Client: I want to understand how a nanobody can grip HPr, a phosphocarrier protein from Christensenella, and which surface of it the starting design covers.
Target, HPr: MICKTMKIKNNVGLHARPVSVIAAEAQKYCSEISLKHGCDAVSAKSSVKLLSLCVGAGHTVELICDGPDEKIAMEQLTKVFEHINEEN
Starting binder: QVQLVESGGGLVQAGGSLRLSCTASGYTSRINAMAWYRQAPGKERELVAAISSTGITLYADSVKGRFTISRDNTKNTVSLQMDSLKPEDTAVYYCNAIFRNSARGIFEDFWGQGTQVTVSS

Predicted complex (target, then binder):
Amino acid sequence: MICKTMKIKNNVGLHARPVSVIAAEAQKYCSEISLKHGCDAVSAKSSVKLLSLCVGAGHTVELICDGPDEKIAMEQLTKVFEHINEEN
Amino acid sequence: QVQLVESGGGLVQAGGSLRLSCTASGYTSRINAMAWYRQAPGKERELVAAISSTGITLYADSVKGRFTISRDNTKNTVSLQMDSLKPEDTAVYYCNAIFRNSARGIFEDFWGQGTQVTVSS
């Protein structure tokens, strides 16, 4: 299990485009992948659940990858978050 | 317990329109998002559209510009306006609601029974 804290630096938070990109990448891996915001956690493989988390700009989240491919999943998803933060 | 009831499915000619409706009933004070998924025979269930409790929408690329999701929070109703329908839109459409379980700090999803949409060429 690998956990990494990330800050959402874009102007709008985890809206339609970021949640779609995160979910599409997460679905590539066999590992369980979760995004945690405060006391709430959802599967990062569901864009609807990511949307329901209502993560705003400047909020901090925890990415959790747990499974046989957890290392590559964390590496690639970290790049996705970096790209989301650079777009706005 | 939350119950989701879909309506509005049916048979329509290609290029036509349908409006799906889904009403959540039961103890529904905390629904964080509602969505429509669809499943065609022999295919996996796929997301069509979603709307958060704050009105943020999400669409599959295949339906962008043709479908519009809307939500009436006072009635816990989500609707899907489907315009310019194509034969490839033929599927069973499922309503989905994401419910926050505050006791466990997790989100749970509830599903309707589905409504058939058939688009003839």
């Amino acid at each position: 299990m690998i956990c990494k804290t990330m800050k959402i630096k874009n102007n709008v938070g985890l809206h339609a485009r970021p949640v779609s990109v995160i979910a599409a990448e997460a679905q590539k891996y066999c590992s369980e992948i979760s995004l945690k915001h405060g006391c709430d956690a959802v599967s990062a493989k569901s864009s609807v659940k990511l949307l329901s988390l209502c993560v705003g700009a400047g909020h901090t989240v925890e990415l959790i990858c747990d499974g046989p491919d957890e290392k590559i999943a964390m590496e690639q998803l970290t790049k996705v978050f970096e790209h989301i933060n650079e777009e706005n | 317990q939350v119950q989701l009831v879909e309506s509005g499915g049916g048979l329509v000619q290609a290029g036509g329109s349908l409006r799906l409706s889904c009403t959540a009933s039961g103890y529904t004070s905390r629904i964080n998002a509602m969505a429509w998924y669809r499943q065609a025979p022999g295919k996996e269930r796929e997301l069509v559209a979603a709307i958060s409790s704050t009105g943020i929408t999400l669409y599959a690329d295949s339906v962008k510009g043709r479908f519009t999701i809307s939500r009436d929070n006072t009635k816990n109703t989500v609707s899907l306006q489907m315009d310019s329908l194509k034969p490839e839109d033929t599927a069973v459409y499922y309503c989905n609601a994401i419910f926050r379980n505050s006791a466990r700090g997790i989100f749970e999803d509830f599903w309707g029974q589905g409504t058939q949409v058939t688009v003839s060429s």

Consultant: It covers two helical stretches of the target, Ala16 to Ser20 and Ser47 to Leu53, plus the strand at Asp40 to Val42 and the nearby loop residues His15, Cys39 and Cys54. Much of this is small or greasy, with charge at Asp40 and Lys49. On the binder, Ala35, Tyr37, Leu47 and Ala50 gather around the target's Val48, Leu58 rests on Ala16 and Ser47, and Ile56 on His15 and Leu51. Arg100 pairs with Asp40, and Asp109 with Lys49. Numbering simply runs along each chain. Everything said here about binding, structures and rankings alike, is computed, not measured.

Client: My supervisor asked me to check the mutant Ala33Tyr + Ser52Tyr + Asn96Ile. In the starting design, the binder's Ala33 packs against the target's Ser52, its Ser52 against the target's Leu51, and Asn96 just grazes Val48. Is the mutant a better binder?

Consultant: No, it's predicted to be a poorer one, so the start remains the best design so far. Tyr33 and Tyr52 do gain hydrogen bonds to the backbone of the target's Val48 and Leu51, and Ile96 packs on Val48. But the binder shifts, and Ala35, Leu47 and Ala50 all lose Val48. The bulk of the new side chains may force that shift, though the three substitutions can't be separated.

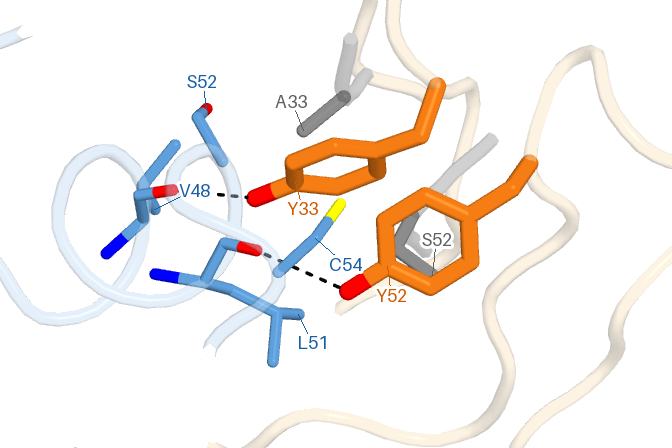
Ala33Tyr and Ser52Tyr, with the old side chains in gray, the new ones in orange and the target's Val48, Leu51, Ser52 and Cys54 in blue. Here and below, any dashes link polar atoms that lie close in one sampled model; a bond that most other predictions lack is treated as absent in the text.

Client: Next is Ile106Val, in the third loop. Ile106 has no steady contact with the target. Does the substitution sacrifice binding strength?

Consultant: No, predicted strength is preserved, and the best design so far stays as it was. Val106 has no steady contact either. Swapping one greasy side chain for a slightly smaller one probably matters little here.

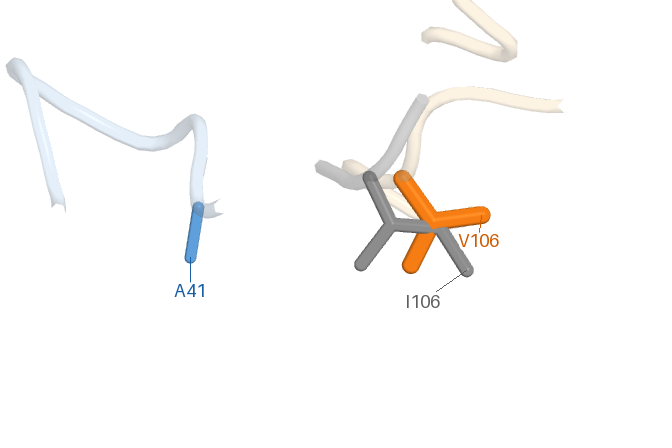
Ile106Val, shown with the target's Ala41.

Client: Should I expect Gly105Ala to boost binding? Gly105 lightly brushes the target's Cys39, Asp40 and Ala41.

Consultant: No, expect no change, according to the predictions, and nothing is carried forward. Ala105 loses even those light touches, which were probably too weak to count for much.

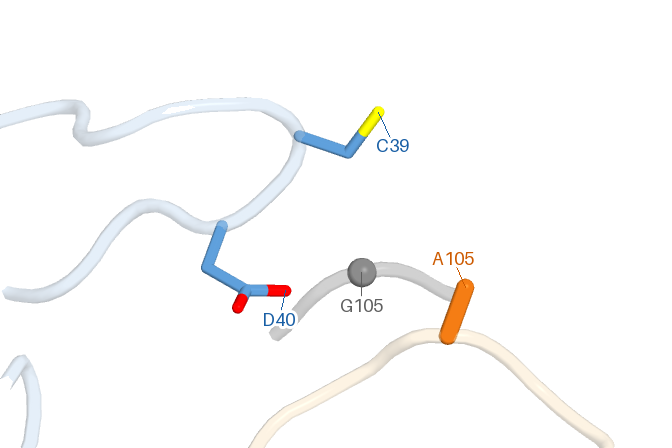
Gly105Ala, near the target's Cys39 and Asp40.

Client: What about Ala33Gly? Ala33 packs on the target's Ser52. Does the mutant bind more tightly than the best design so far?

Consultant: No, just as tightly, by prediction, and the best design is unchanged. Yet Gly33 only skims Ser52, the neighboring Asn32 loses both its packing there and its hydrogen bond to that residue's backbone, and Leu58 lets go of Ser47. The contacts don't explain why the ranking holds.

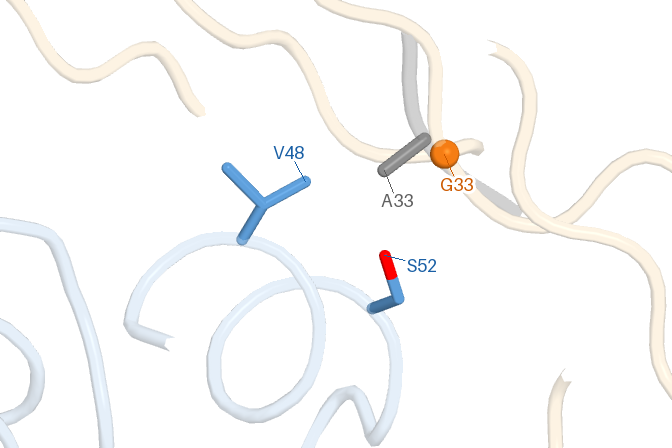
Ala33Gly, beside the target's Val48 and Ser52.

Client: Would the Leu58Ser mutant outcompete the best design so far? Leu58, in the second loop, packs on the target's Ala16 and Ser47.

Consultant: Plausibly it would lose, and by a wide predicted margin, so Leu58 stays. The model no longer places the binder with confidence, which leaves no contacts to read. Serine is small and polar, so it probably can't replace leucine's greasy packing.

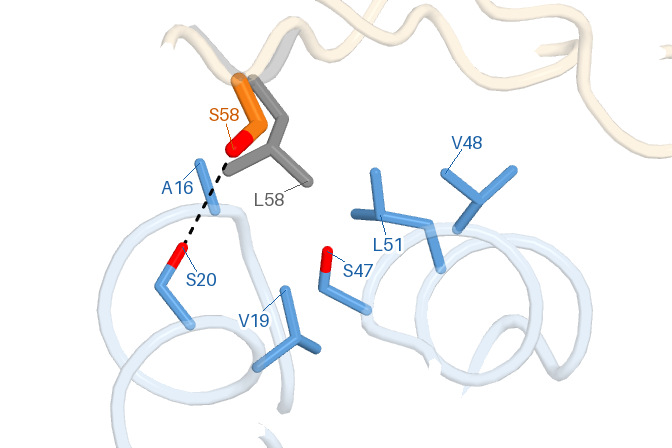
Leu58Ser, with the target's Ala16, Val19, Ser20, Ser47, Val48 and Leu51.

Client: Is the Ile56Leu version a better binder? Ile56 packs on the target's His15 and Leu51.

Consultant: No, the two are predicted to be on par, and Ile56 is kept. Leu56 packs on the same two residues, as might be expected from a greasy side chain of equal size.

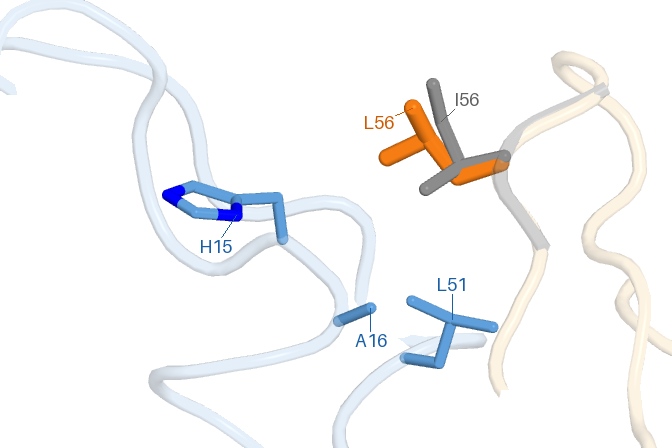
Ile56Leu, against the target's His15, Ala16 and Leu51.

Client: Does Phe107Leu sacrifice binding strength? Phe107 packs on the target's Asp40, Val42, Ser52 and Leu53.

Consultant: No, predicted strength improves, and Leu107 is carried forward in a new best design. Oddly, Leu107 packs only on Asp40, so the contacts don't explain the gain. Perhaps the smaller, non-aromatic side chain simply fits more easily.

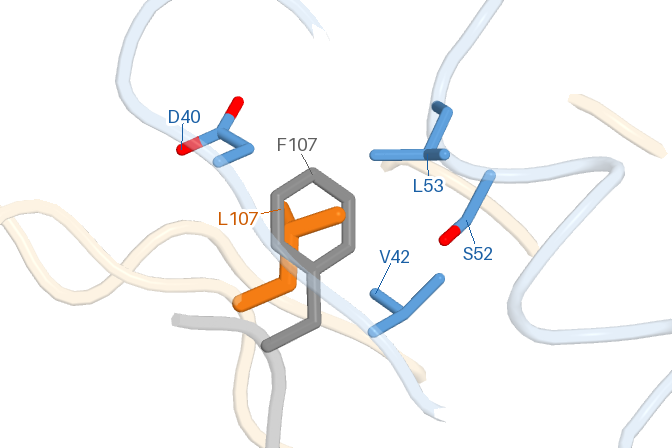
Phe107Leu, facing the target's Asp40, Val42, Ser52 and Leu53.

Client: With Leu107 in place, should I expect Leu58Thr to boost binding? Leu58 still packs on Ala16 and Ser47.

Consultant: No, expect a decline, on the predictions, so Leu58 stays. Thr58 keeps Ala16, loses Ser47 and forms a hydrogen bond to the target's Ser20, while the binder's Tyr37 gains packing on Val48. Those gains apparently don't make up for a less greasy side chain.

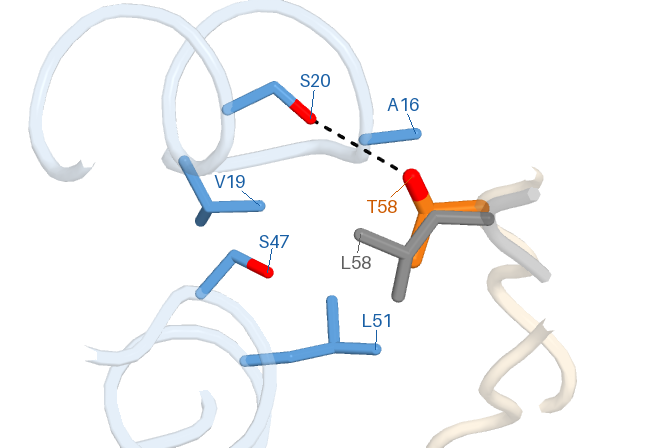
Leu58Thr, among the target's Ala16, Val19, Ser20, Ser47 and Leu51.

Client: Thr54 has no steady contact with the target. Does the Thr54Leu mutant bind more tightly than the best design so far?

Consultant: No, it is predicted to bind just as tightly, and Thr54 remains. Leu54 does now pack on the target's Cys54, but that one extra greasy contact seems to add little.

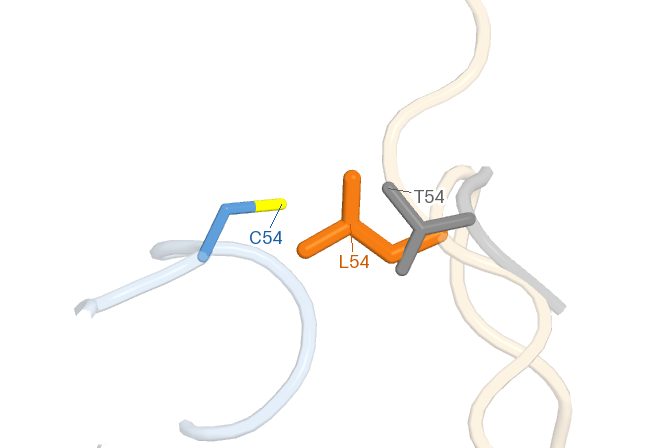
Thr54Leu, next to the target's Cys54.

Client: Would Ala50Ser + Ser53Asn + Arg100Val outcompete the best design so far? Ala50 packs on the target's Val48, Ser53 grazes Cys54, and Arg100 forms a salt bridge with Asp40.

Consultant: Plausibly not; it is expected to lose badly, and none of the three is kept. The predicted placement of the binder is too uncertain to give contacts. Valine has no charge to pair with Asp40, which may contribute, but this mutant can't assign the blame.

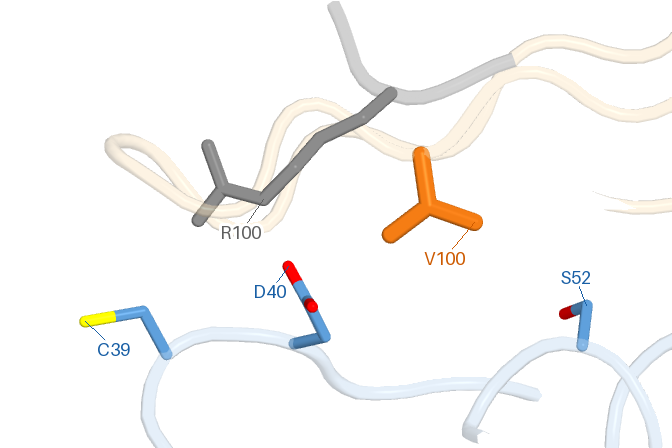
Arg100Val, near the target's Cys39, Asp40 and Ser52.

Client: Back to the first loop, where Ala33 packs on the target's Ser52. Is the Ala33Gln version a better binder?

Consultant: No, it's a much poorer one by prediction, and Ala33 stays. Again the model finds no placement it trusts. Glutamine is larger and polar, and probably suits this close-packed spot badly.

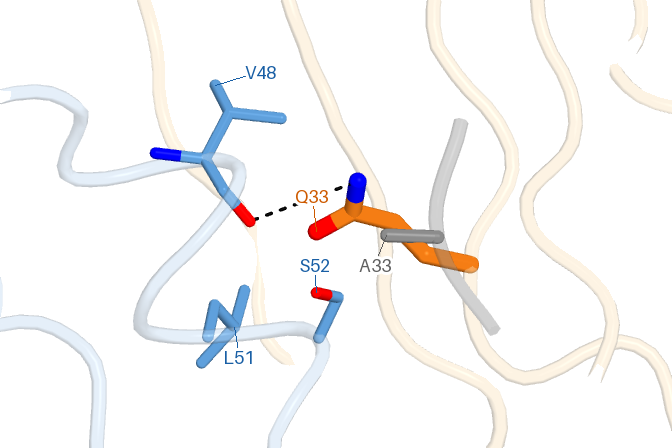
Ala33Gln, with the target's Val48, Leu51 and Ser52.

Client: Does Leu58Phe sacrifice binding strength? Leu58 is the residue on Ala16 and Ser47.

Consultant: Yes, some predicted strength is sacrificed, so Leu58 is retained. Phe58 holds Ala16 but not Ser47. Tyr37 gains Val48, while the binder's Ser52 loses the target's Leu51. The ring is greasy enough, so its bulk is the likelier problem.

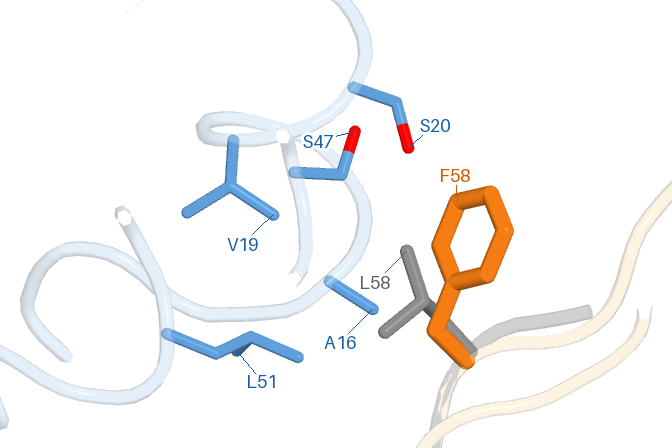
Leu58Phe, over the target's Ala16, Val19, Ser20, Ser47 and Leu51.

Client: Should I expect Ser53Asn, on its own this time, to boost binding? Ser53 only grazes the target's Cys54.

Consultant: No, expect no change in the predicted ranking; Ser53 stays for now. Asn53 grazes Cys54 just as lightly, one polar side chain replacing another. Asn53 alone therefore doesn't account for the triple mutant's collapse, which leaves Ala50Ser and Arg100Val unseparated.

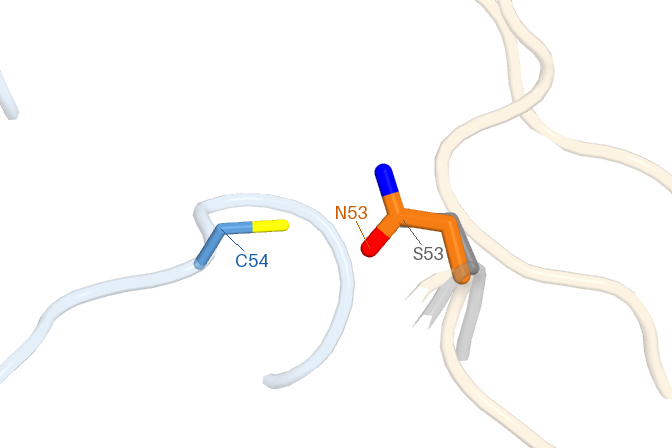
Ser53Asn, by the target's Cys54.

Client: And Ser53Ile, at the same light contact with Cys54? Does that mutant bind more tightly than the best design so far?

Consultant: Yes, more tightly, by prediction, and Ile53 joins Leu107 in the new best design. Ile53 still only grazes Cys54, so the contacts don't explain the improvement. A greasy side chain may suit this position better than a polar one.

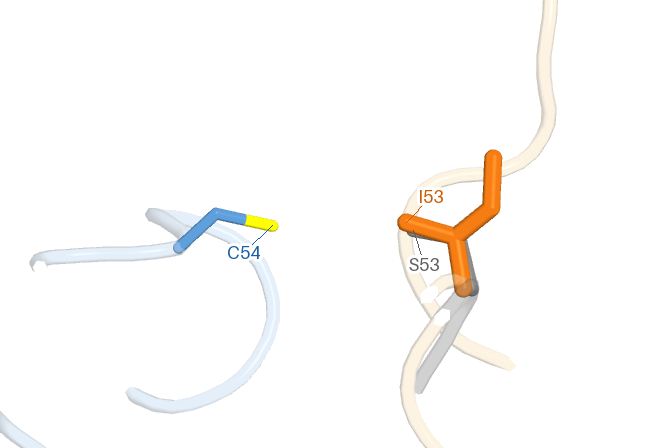
Ser53Ile, by the target's Cys54.

Client: Would Thr57Pro + Phe99Ala + Gly105Pro outcompete the best design so far? Thr57 grazes the target's Ala16, Phe99 has no steady contact, and Gly105 brushes Cys39 and Asp40.

Consultant: Yes, plausibly it would, and all three substitutions are carried forward. Pro105 now shares a backbone-to-backbone hydrogen bond with the target's Ala41, and Asp109 regains its salt bridge with Lys49. Pro57 still grazes Ala16, and Ala99 touches nothing steadily. Proline's rigidity may steady the loops, but the predicted gain belongs to the trio, not to any one member.

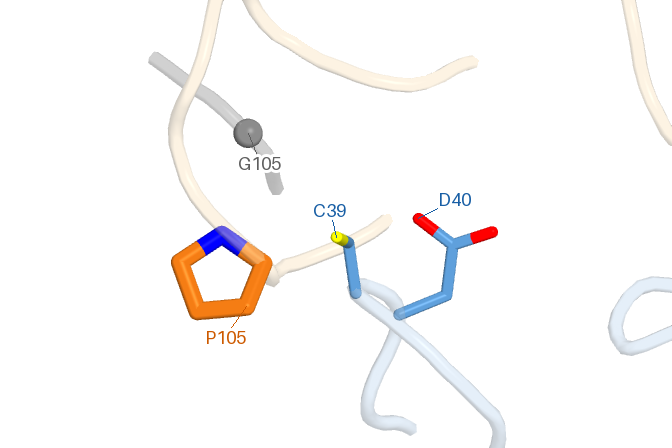
Gly105Pro, with the old binder laid onto the new pose, near the target's Cys39 and Asp40.

Client: Arg30, in the first loop, has no steady contact. Is the Arg30Gly version a better binder?

Consultant: No, it's predicted to be a poorer binder, and Arg30 stays. Gly30 touches nothing either, so the contacts offer no explanation.

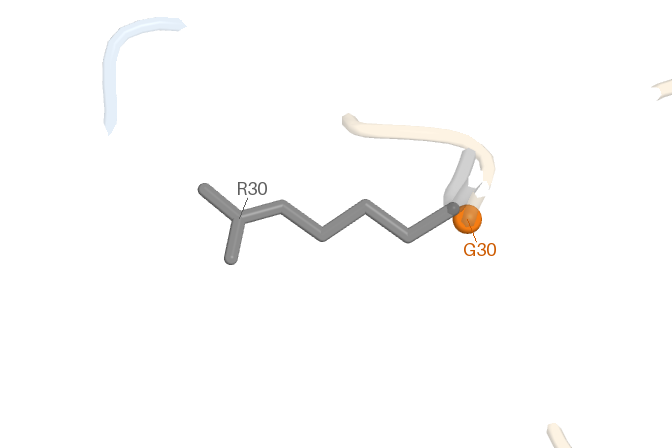
Arg30Gly, with no target residue close enough to be drawn.

Client: Does Gly55Met sacrifice binding strength? Gly55 has no steady contact.

Consultant: No, predicted strength is preserved, and Gly55 is kept. Met55 finds no steady contact, so its added greasy bulk probably goes unused.

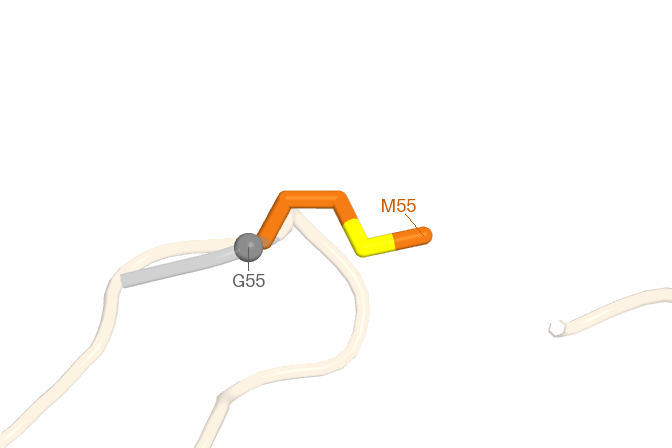
Gly55Met, with no target residue close enough to be drawn.

Client: Which design is the best overall, then?

Consultant: The one carrying Ser53Ile, Thr57Pro, Phe99Ala, Gly105Pro and Phe107Leu. It is predicted to be far better than the start, with moderate confidence in its interface.
Final binder: QVQLVESGGGLVQAGGSLRLSCTASGYTSRINAMAWYRQAPGKERELVAAISITGIPLYADSVKGRFTISRDNTKNTVSLQMDSLKPEDTAVYYCNAIARNSARPILEDFWGQGTQVTVSS

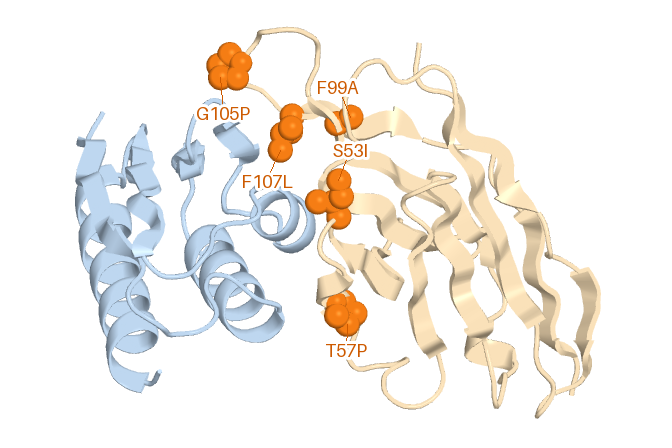
The whole final complex, with the target in pale blue, the binder in pale orange and the side chains that differ from the start as orange spheres.

Client: What does this target want from a binder?

Consultant: The predictions favor a mid-sized greasy side chain at position 58, over the target's Ala16 and Ser47: leucine beats serine, threonine and phenylalanine. Position 56, on His15 and Leu51, accepts isoleucine or leucine. Position 33 should stay small: alanine and glycine rank alike, glutamine fares far worse, and tyrosine appears only in a losing combination. Leucine is favored over phenylalanine at 107, and isoleucine over serine or asparagine at 53, though contacts explain neither.

Keep Arg100 opposite Asp40 and Asp109 opposite Lys49, since the opposite charges match; the evidence for Arg100 comes only from a combined mutant, and Asp109 is never varied. Proline at 105 looks promising, but only as part of its trio. Keep Arg30 too, even without a visible contact. Avoid polar replacements at 58 and bulk at 33, and don't count on extra contacts alone: Leu54 gains one without any predicted benefit.